# Mutating a minibinder against a Burkholderiales FRG domain-containing protein

Target, an FRG domain-containing protein from Burkholderiales: MNLTTLTQREIGSPSDLITLSDMFEEMAVSGSSLLFRGQPSDYGNLQPTLARKVDGAPHGAVSILESQLLKSFRTHYANLPALPGDMPPAGHVHAASDVEVMSLMQHYEVPSRLLDWTQSIWVAAYFACASNSGKPGELWVMDETLLEVDPTGMPVEKIRDAVSKSVSSRPGDYHPSWGMPFLVVIEPIVNSRLQAQRGKLTASDYATYDHAQILWKLATKRTGGDHPGSSFGRYIFRPERKGDILRFLDTQKGVSARTLFPDIVGLGRFLGAEFEALRSQLL

Starting binder: SKREELKQFLRNLEDFFGDNVPDEGEFFLIKGVLKRKFDFTDEEFEALRQFILESESAGGALEFVEANR

All structures and binding outcomes here are computed predictions, and none has been measured experimentally.

## F16Y/F17W

Q: In the binder's first helix, Phe16 rests against target Arg9, Asp16, Thr19 and Leu20, and Phe17 against target Arg9. What does F16Y/F17W do?

A: Predicted affinity falls sharply, so the starting design remains the incumbent, the best so far. The mutant cannot be placed reliably. Both rings gain bulk and a polar group, which this surface may not accommodate.

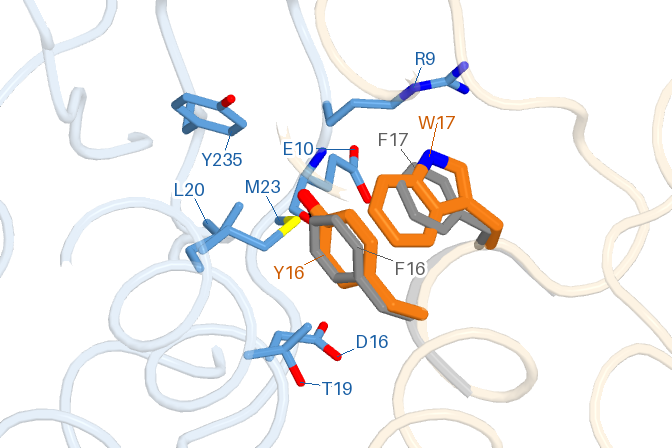
F16Y/F17W near target Arg9, Asp16, Thr19 and Leu20, with old side chains gray, new ones orange and target residues blue. Dashes in these pictures mark polar contacts in a single prediction; some don't hold up in repeat predictions, and the text doesn't count them.

## F16Y/R36N

Q: Binder Arg36, in the second helix, touches target Ser30. What happens when R36N accompanies F16Y?

A: The pair is predicted to be strongly deleterious. Binder Tyr16 keeps the phenylalanine's partners, while Asn36 only grazes target Glu26 and Ser30. Binder Lys37 gains contact with target Glu26, but binder Phe28 leaves target Met27. Burying a hydroxyl or shortening the arginine could each be costly.

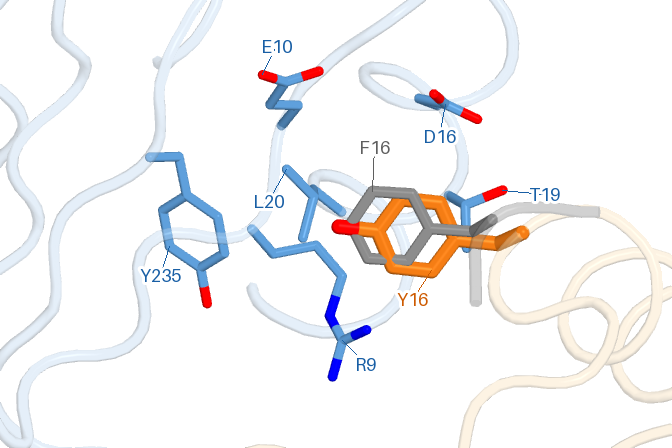
F16Y beside target Arg9, Asp16, Thr19 and Leu20.

## F17Y/R36M

Q: F17Y adds a hydroxyl to the ring beside target Arg9, and R36M removes the charge beside target Ser30. How does this mutant fare?

A: There is a large fall in predicted affinity. With no dependable model of the complex, contacts cannot show which mutation is responsible.

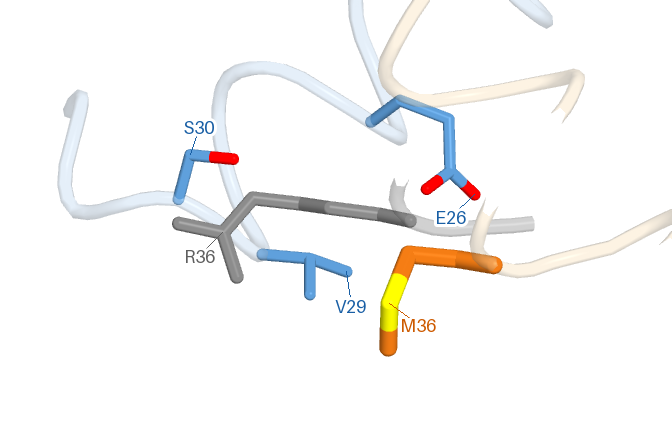
R36M with target Glu26, Val29 and Ser30.

## F17H/K37N

Q: Binder Phe17 lies against target Arg9, while binder Lys37, in the second helix, brushes target Glu26. What follows from F17H/K37N?

A: Predicted affinity falls steeply, and the binder's position becomes uncertain. Histidine offers less nonpolar surface and asparagine gives up a positive charge near an acid, so either might contribute.

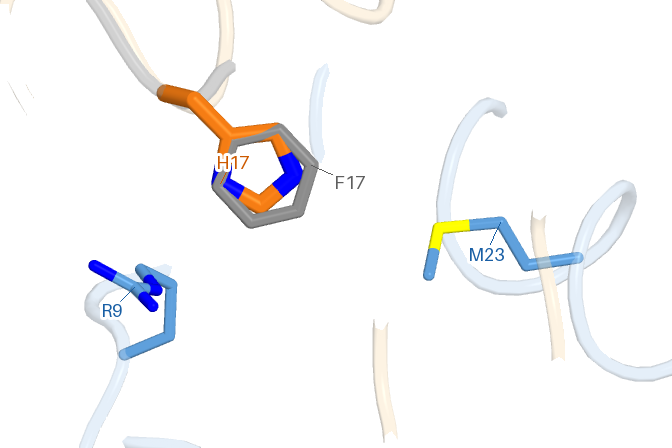
F17H overlaid on the incumbent's pose, with target Arg9 and Met23.

## D23S/I30L

Q: Asp23, in a binder loop, hydrogen-bonds to target Thr7, and Ile30, in the binder's second helix, just reaches target Met23. What is the effect of D23S/I30L?

A: This combination is predicted to be highly deleterious, and no clear binding arrangement emerges. Serine may be too short for the hydrogen bond, or leucine's different branching may disturb helix packing.

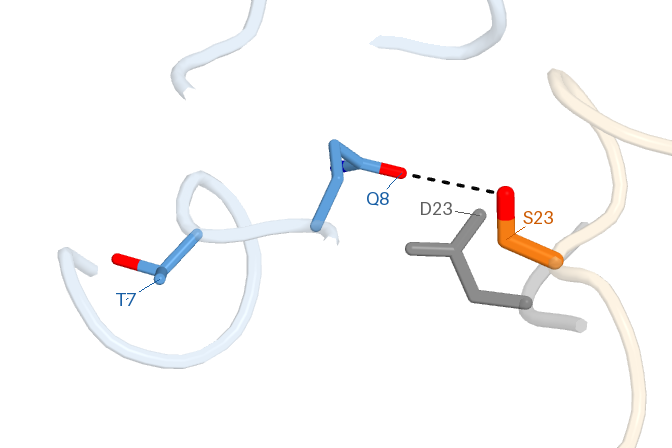
D23S near target Thr7 and Gln8.

## G25D/L29F

Q: In the binder's second helix, Gly25 skims target His227, Gly229 and Ser230, while Leu29 nestles among target Met23, Phe24, Met27 and Ser230. How does G25D/L29F compare with the incumbent?

A: Its predicted affinity falls far below, with no trustworthy placement. A rigid ring may crowd the leucine's site, though the new aspartate's effect cannot be separated here.

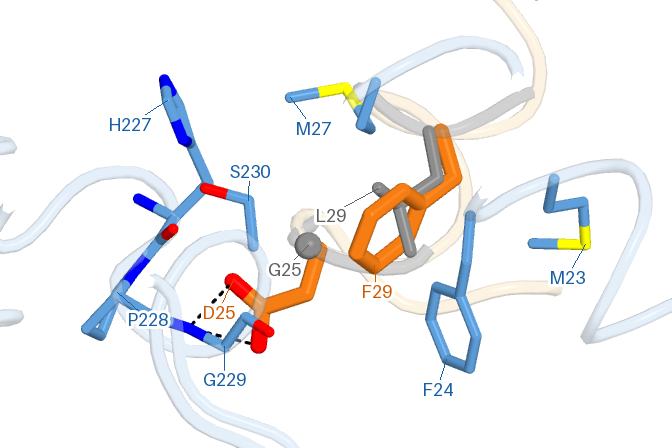
G25D/L29F with target Met23, Phe24, Met27, His227 and Ser230.

## V21P/Q50R

Q: Val21, in a binder loop, makes a backbone hydrogen bond to target Arg9. Gln50, in the binder's third helix, has no lasting target contact. What does V21P/Q50R bring?

A: Predicted affinity rises, and this mutant becomes the incumbent. Binder Pro21 keeps the bond, and binder Asn20 adds a backbone bond to the same arginine. Binder Phe16 trades target Leu20 for Met23. Proline may stiffen the loop in a useful shape, although binder Arg50, still without a steady partner, could help indirectly.

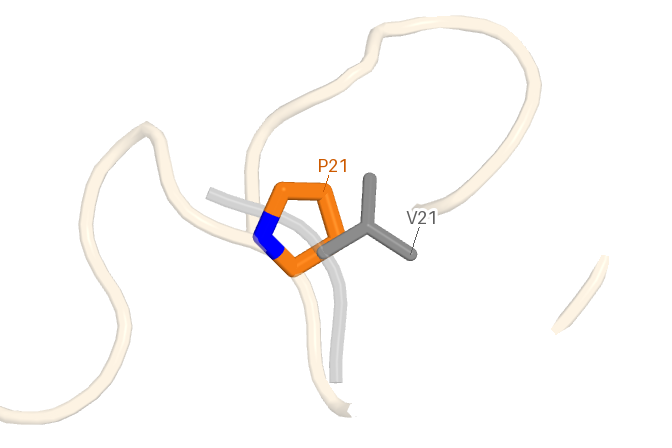
V21P, with no target residue near enough to draw.

## L13F/E26L

Q: Leu13 in the binder's first helix and Glu26 in its second both touch target Met23, and the glutamate forms a salt bridge with target Arg9. What comes of L13F/E26L?

A: The mutations are predicted to be severely deleterious, leaving the bound geometry unresolved. Leucine cannot form the salt bridge, a plausible cause, but the added ring could also crowd the interface.

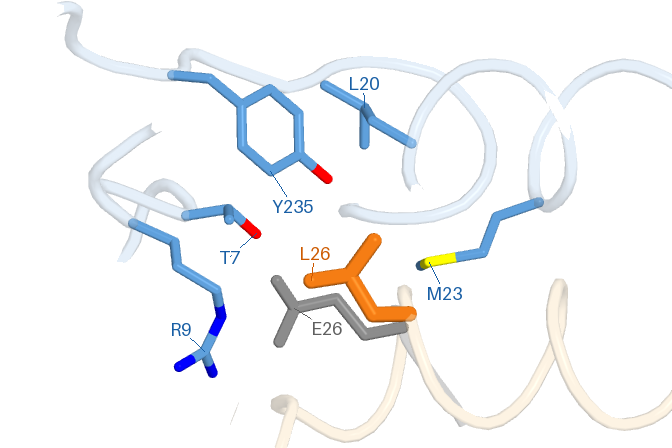
E26L superimposed on the incumbent's pose, near target Arg9 and Met23.

## L13Y/E24K

Q: Binder Leu13 meets target Met23, and binder Glu24, early in the second helix, leans on target His227. Where does L13Y/E24K lead?

A: Predicted affinity falls greatly. Binder Tyr13 touches target Thr19 and Met23, and binder Lys24 forms a salt bridge with target Asp226. However, binder Asn12 loses target Thr19, and binder Phe16 returns from target Met23 to Leu20. Aromatic bulk at position 13 may unsettle its neighbors, though the contacts hardly explain so large a loss.

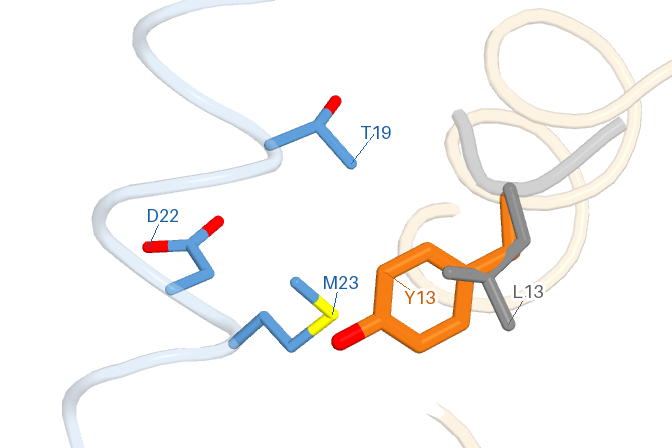
L13Y beside target Thr19, Asp22 and Met23.

## G25D/G59S

Q: Binder Gly25 lightly touches target His227, Gly229 and Ser230, while Gly59, in a binder loop, has no steady target partner. What does G25D/G59S change?

A: It is predicted to be about neutral, and the incumbent stays. Binder Asp25 settles against target His227 and Gly229, hydrogen-bonding to the latter's backbone, while binder Ser59 remains unengaged. Binder Glu26 loses packing against target Arg9, perhaps offsetting the gain. This tolerance points toward L29F as the problem in G25D/L29F.

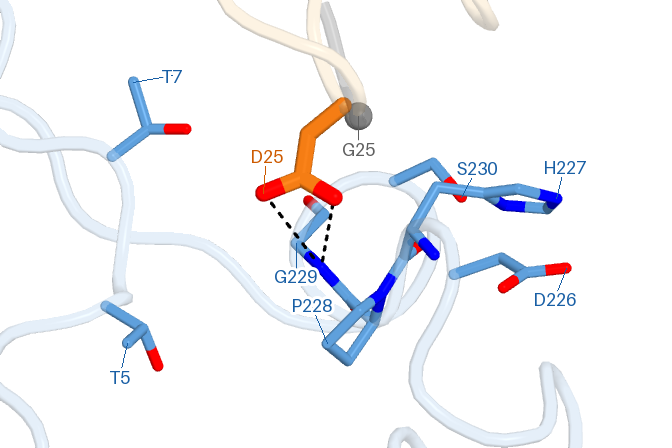
G25D near target His227, Gly229 and Ser230.

## F9M/L29F

Q: Phe9, in the binder's first helix, rests on target Asp22, and binder Leu29 sits among target Met23, Phe24, Met27 and Ser230. How does F9M/L29F perform?

A: A steep fall in predicted affinity results, without a reliable docking position. Both mutants carrying L29F fare poorly, suggesting that the ring fits badly, although F9M may add its own cost.

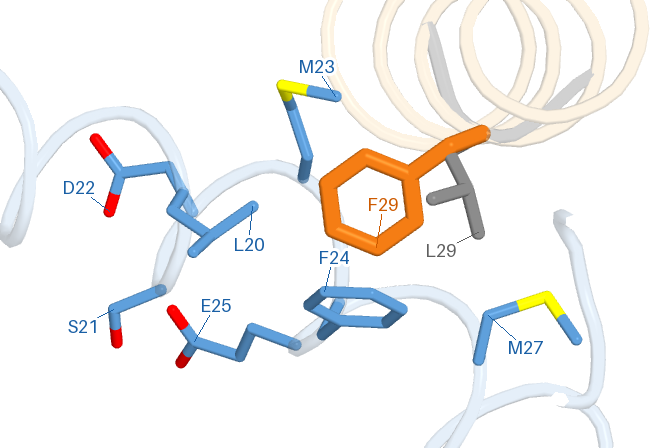
L29F laid over the incumbent's pose, with target Met23, Phe24 and Met27.

## G25D/F28K

Q: Phe28, in the binder's second helix, covers target Met27, His227 and Ser230, one turn from the lightly engaged binder Gly25. What happens with G25D/F28K?

A: The pair is predicted to be beneficial and joins V21P/Q50R in the incumbent. Binder Lys28 has no lasting target contact, and Asp25 only grazes target Gly229 and Ser230. Binder Lys37 gains a salt bridge to target Asp22, and binder Phe16 swaps target Met23 for Leu20. Binder Asn12 and Leu29 lose target Thr19 and Phe24, respectively. The helices may seat better, but the contacts give no clear explanation.

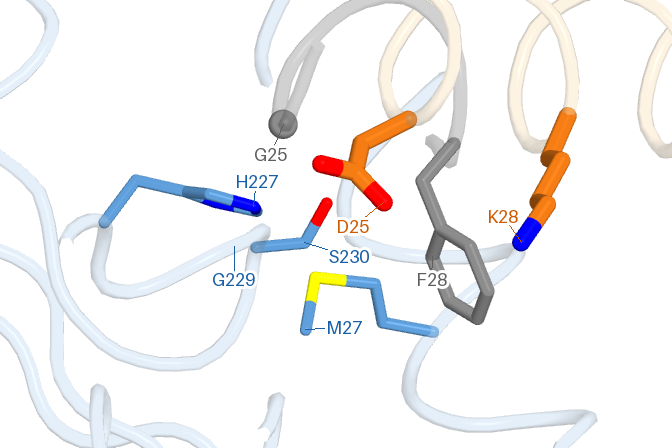
G25D/F28K with target Met27, His227, Gly229 and Ser230.

## F17K/L29V

Q: Binder Phe17 now spans target Arg9 and Met23, and binder Leu29 contacts target Met23 and Met27. What does F17K/L29V do?

A: Predicted affinity falls sharply. Binder Lys17 disengages, while Val29 touches target Met23, Glu26 and Met27. The binder shifts, gaining contacts at target Ser15 and Thr19 but losing its backbone bonds and salt bridge to target Arg9. Lost ring packing, possibly worsened by repulsion between lysine and arginine, could explain this, as could the shorter valine.

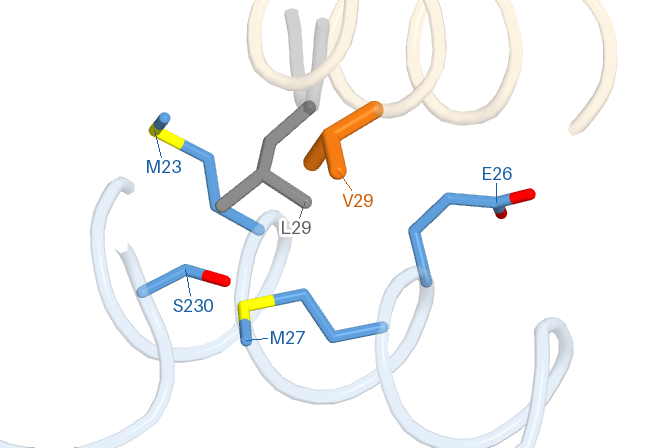
L29V among target Met23, Glu26 and Met27.

## D15E/V33I

Q: Asp15, in the binder's first helix, scarcely reaches target Ser15 and Asp16. Val33, in its second, touches target Glu26. What results when D15E/V33I adds a carbon to each?

A: Predicted affinity rises, and both mutations enter the incumbent. Binder Glu15 hydrogen-bonds to target Ser13 and Ser15, and binder Ile33 spreads across target Asp22, Met23 and Glu26. Their combined extra reach probably outweighs the like charge near target Asp16 and the loss of binder Lys37's salt bridge.

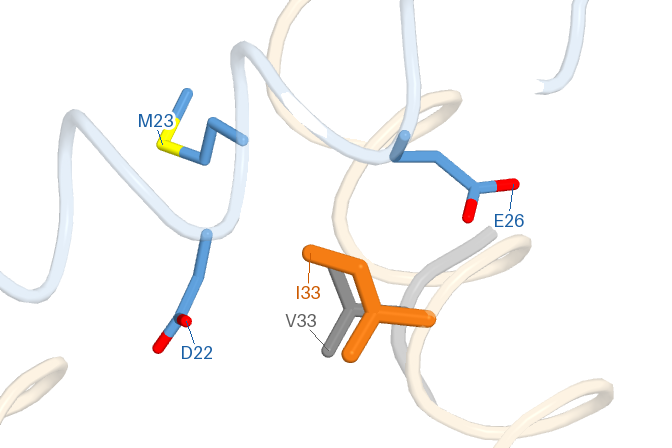
V33I beside target Asp22, Met23 and Glu26.

## F16Y/R36V

Q: Binder Phe16 contacts target Arg9, Asp16, Thr19 and Leu20. Binder Arg36 now forms a salt bridge with target Glu26 and touches target Val29. How does F16Y/R36V fare?

A: It is predicted to be strongly deleterious, and the complex is too uncertain to inspect. Valine cannot keep the salt bridge. F16Y also appears only in poorly performing mutants, so its hydroxyl is suspect, though never tested alone.

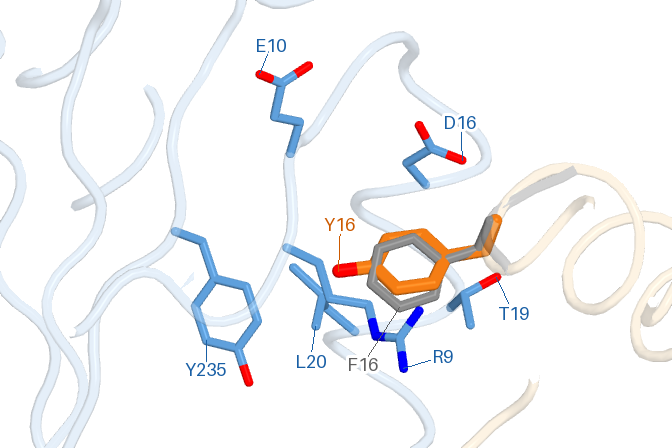
F16Y overlaid on the incumbent's pose, near target Arg9, Asp16, Thr19 and Leu20.

## L29A/K37F

Q: Binder Leu29 lies against target Met23, Glu26 and Met27, while binder Lys37 brushes target Asp22. What is the effect of L29A/K37F?

A: Predicted affinity falls a long way, and no convincing placement is found. Alanine probably leaves a gap by the methionines, and phenylalanine may suit the acidic neighbor less than lysine does.

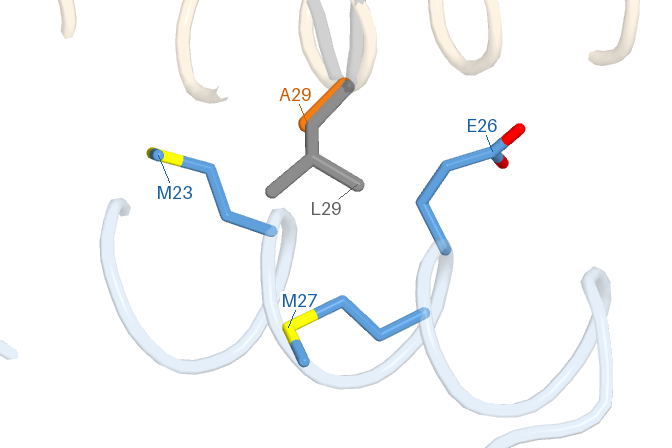
L29A superimposed on the incumbent's pose, with target Met23, Glu26 and Met27.

## D15E/V21P/G25D/F28K/V33I/Q50R

The best design overall has a confidently modelled interface and a predicted affinity far above that of the start.

Its sequence: SKREELKQFLRNLEEFFGDNPPDEDEFKLIKGILKRKFDFTDEEFEALRRFILESESAGGALEFVEANR

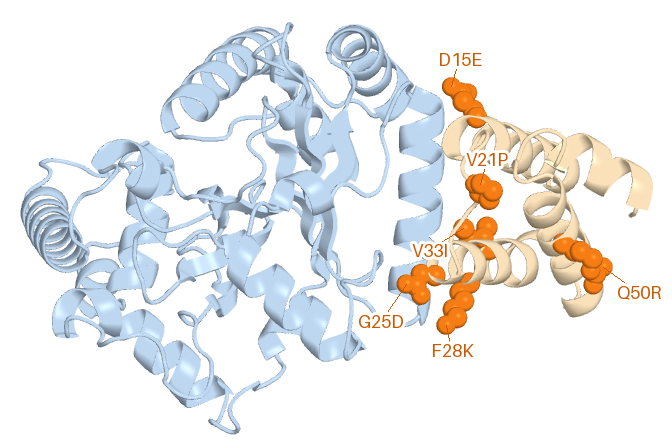
The whole final complex, with the target pale blue, the binder pale orange and mutated side chains as orange spheres.

The predictions favor nonpolar side chains along the target's helical surface: binder Phe16 by target Thr19 and Leu20, binder Phe9 by target Asp22, and binder Phe17, Leu29 and Ile33 around target Met23.

Polar contacts frame this patch. Target Arg9 is held by binder Glu26 and the backbone of binder Asn20 and Pro21. Binder Glu15 reaches target Ser13 and Ser15, and the long, positive binder Arg36 pairs with target Glu26. Binder position 28 needs no aromatic ring.

Because mutations come in pairs, individual preferences remain inferences. Still, the predictions favor avoiding, on the binder, polar groups at positions 16 and 17, aromatics at 13, side chains larger or smaller than leucine at 29, and loss of charge at 26 or 36.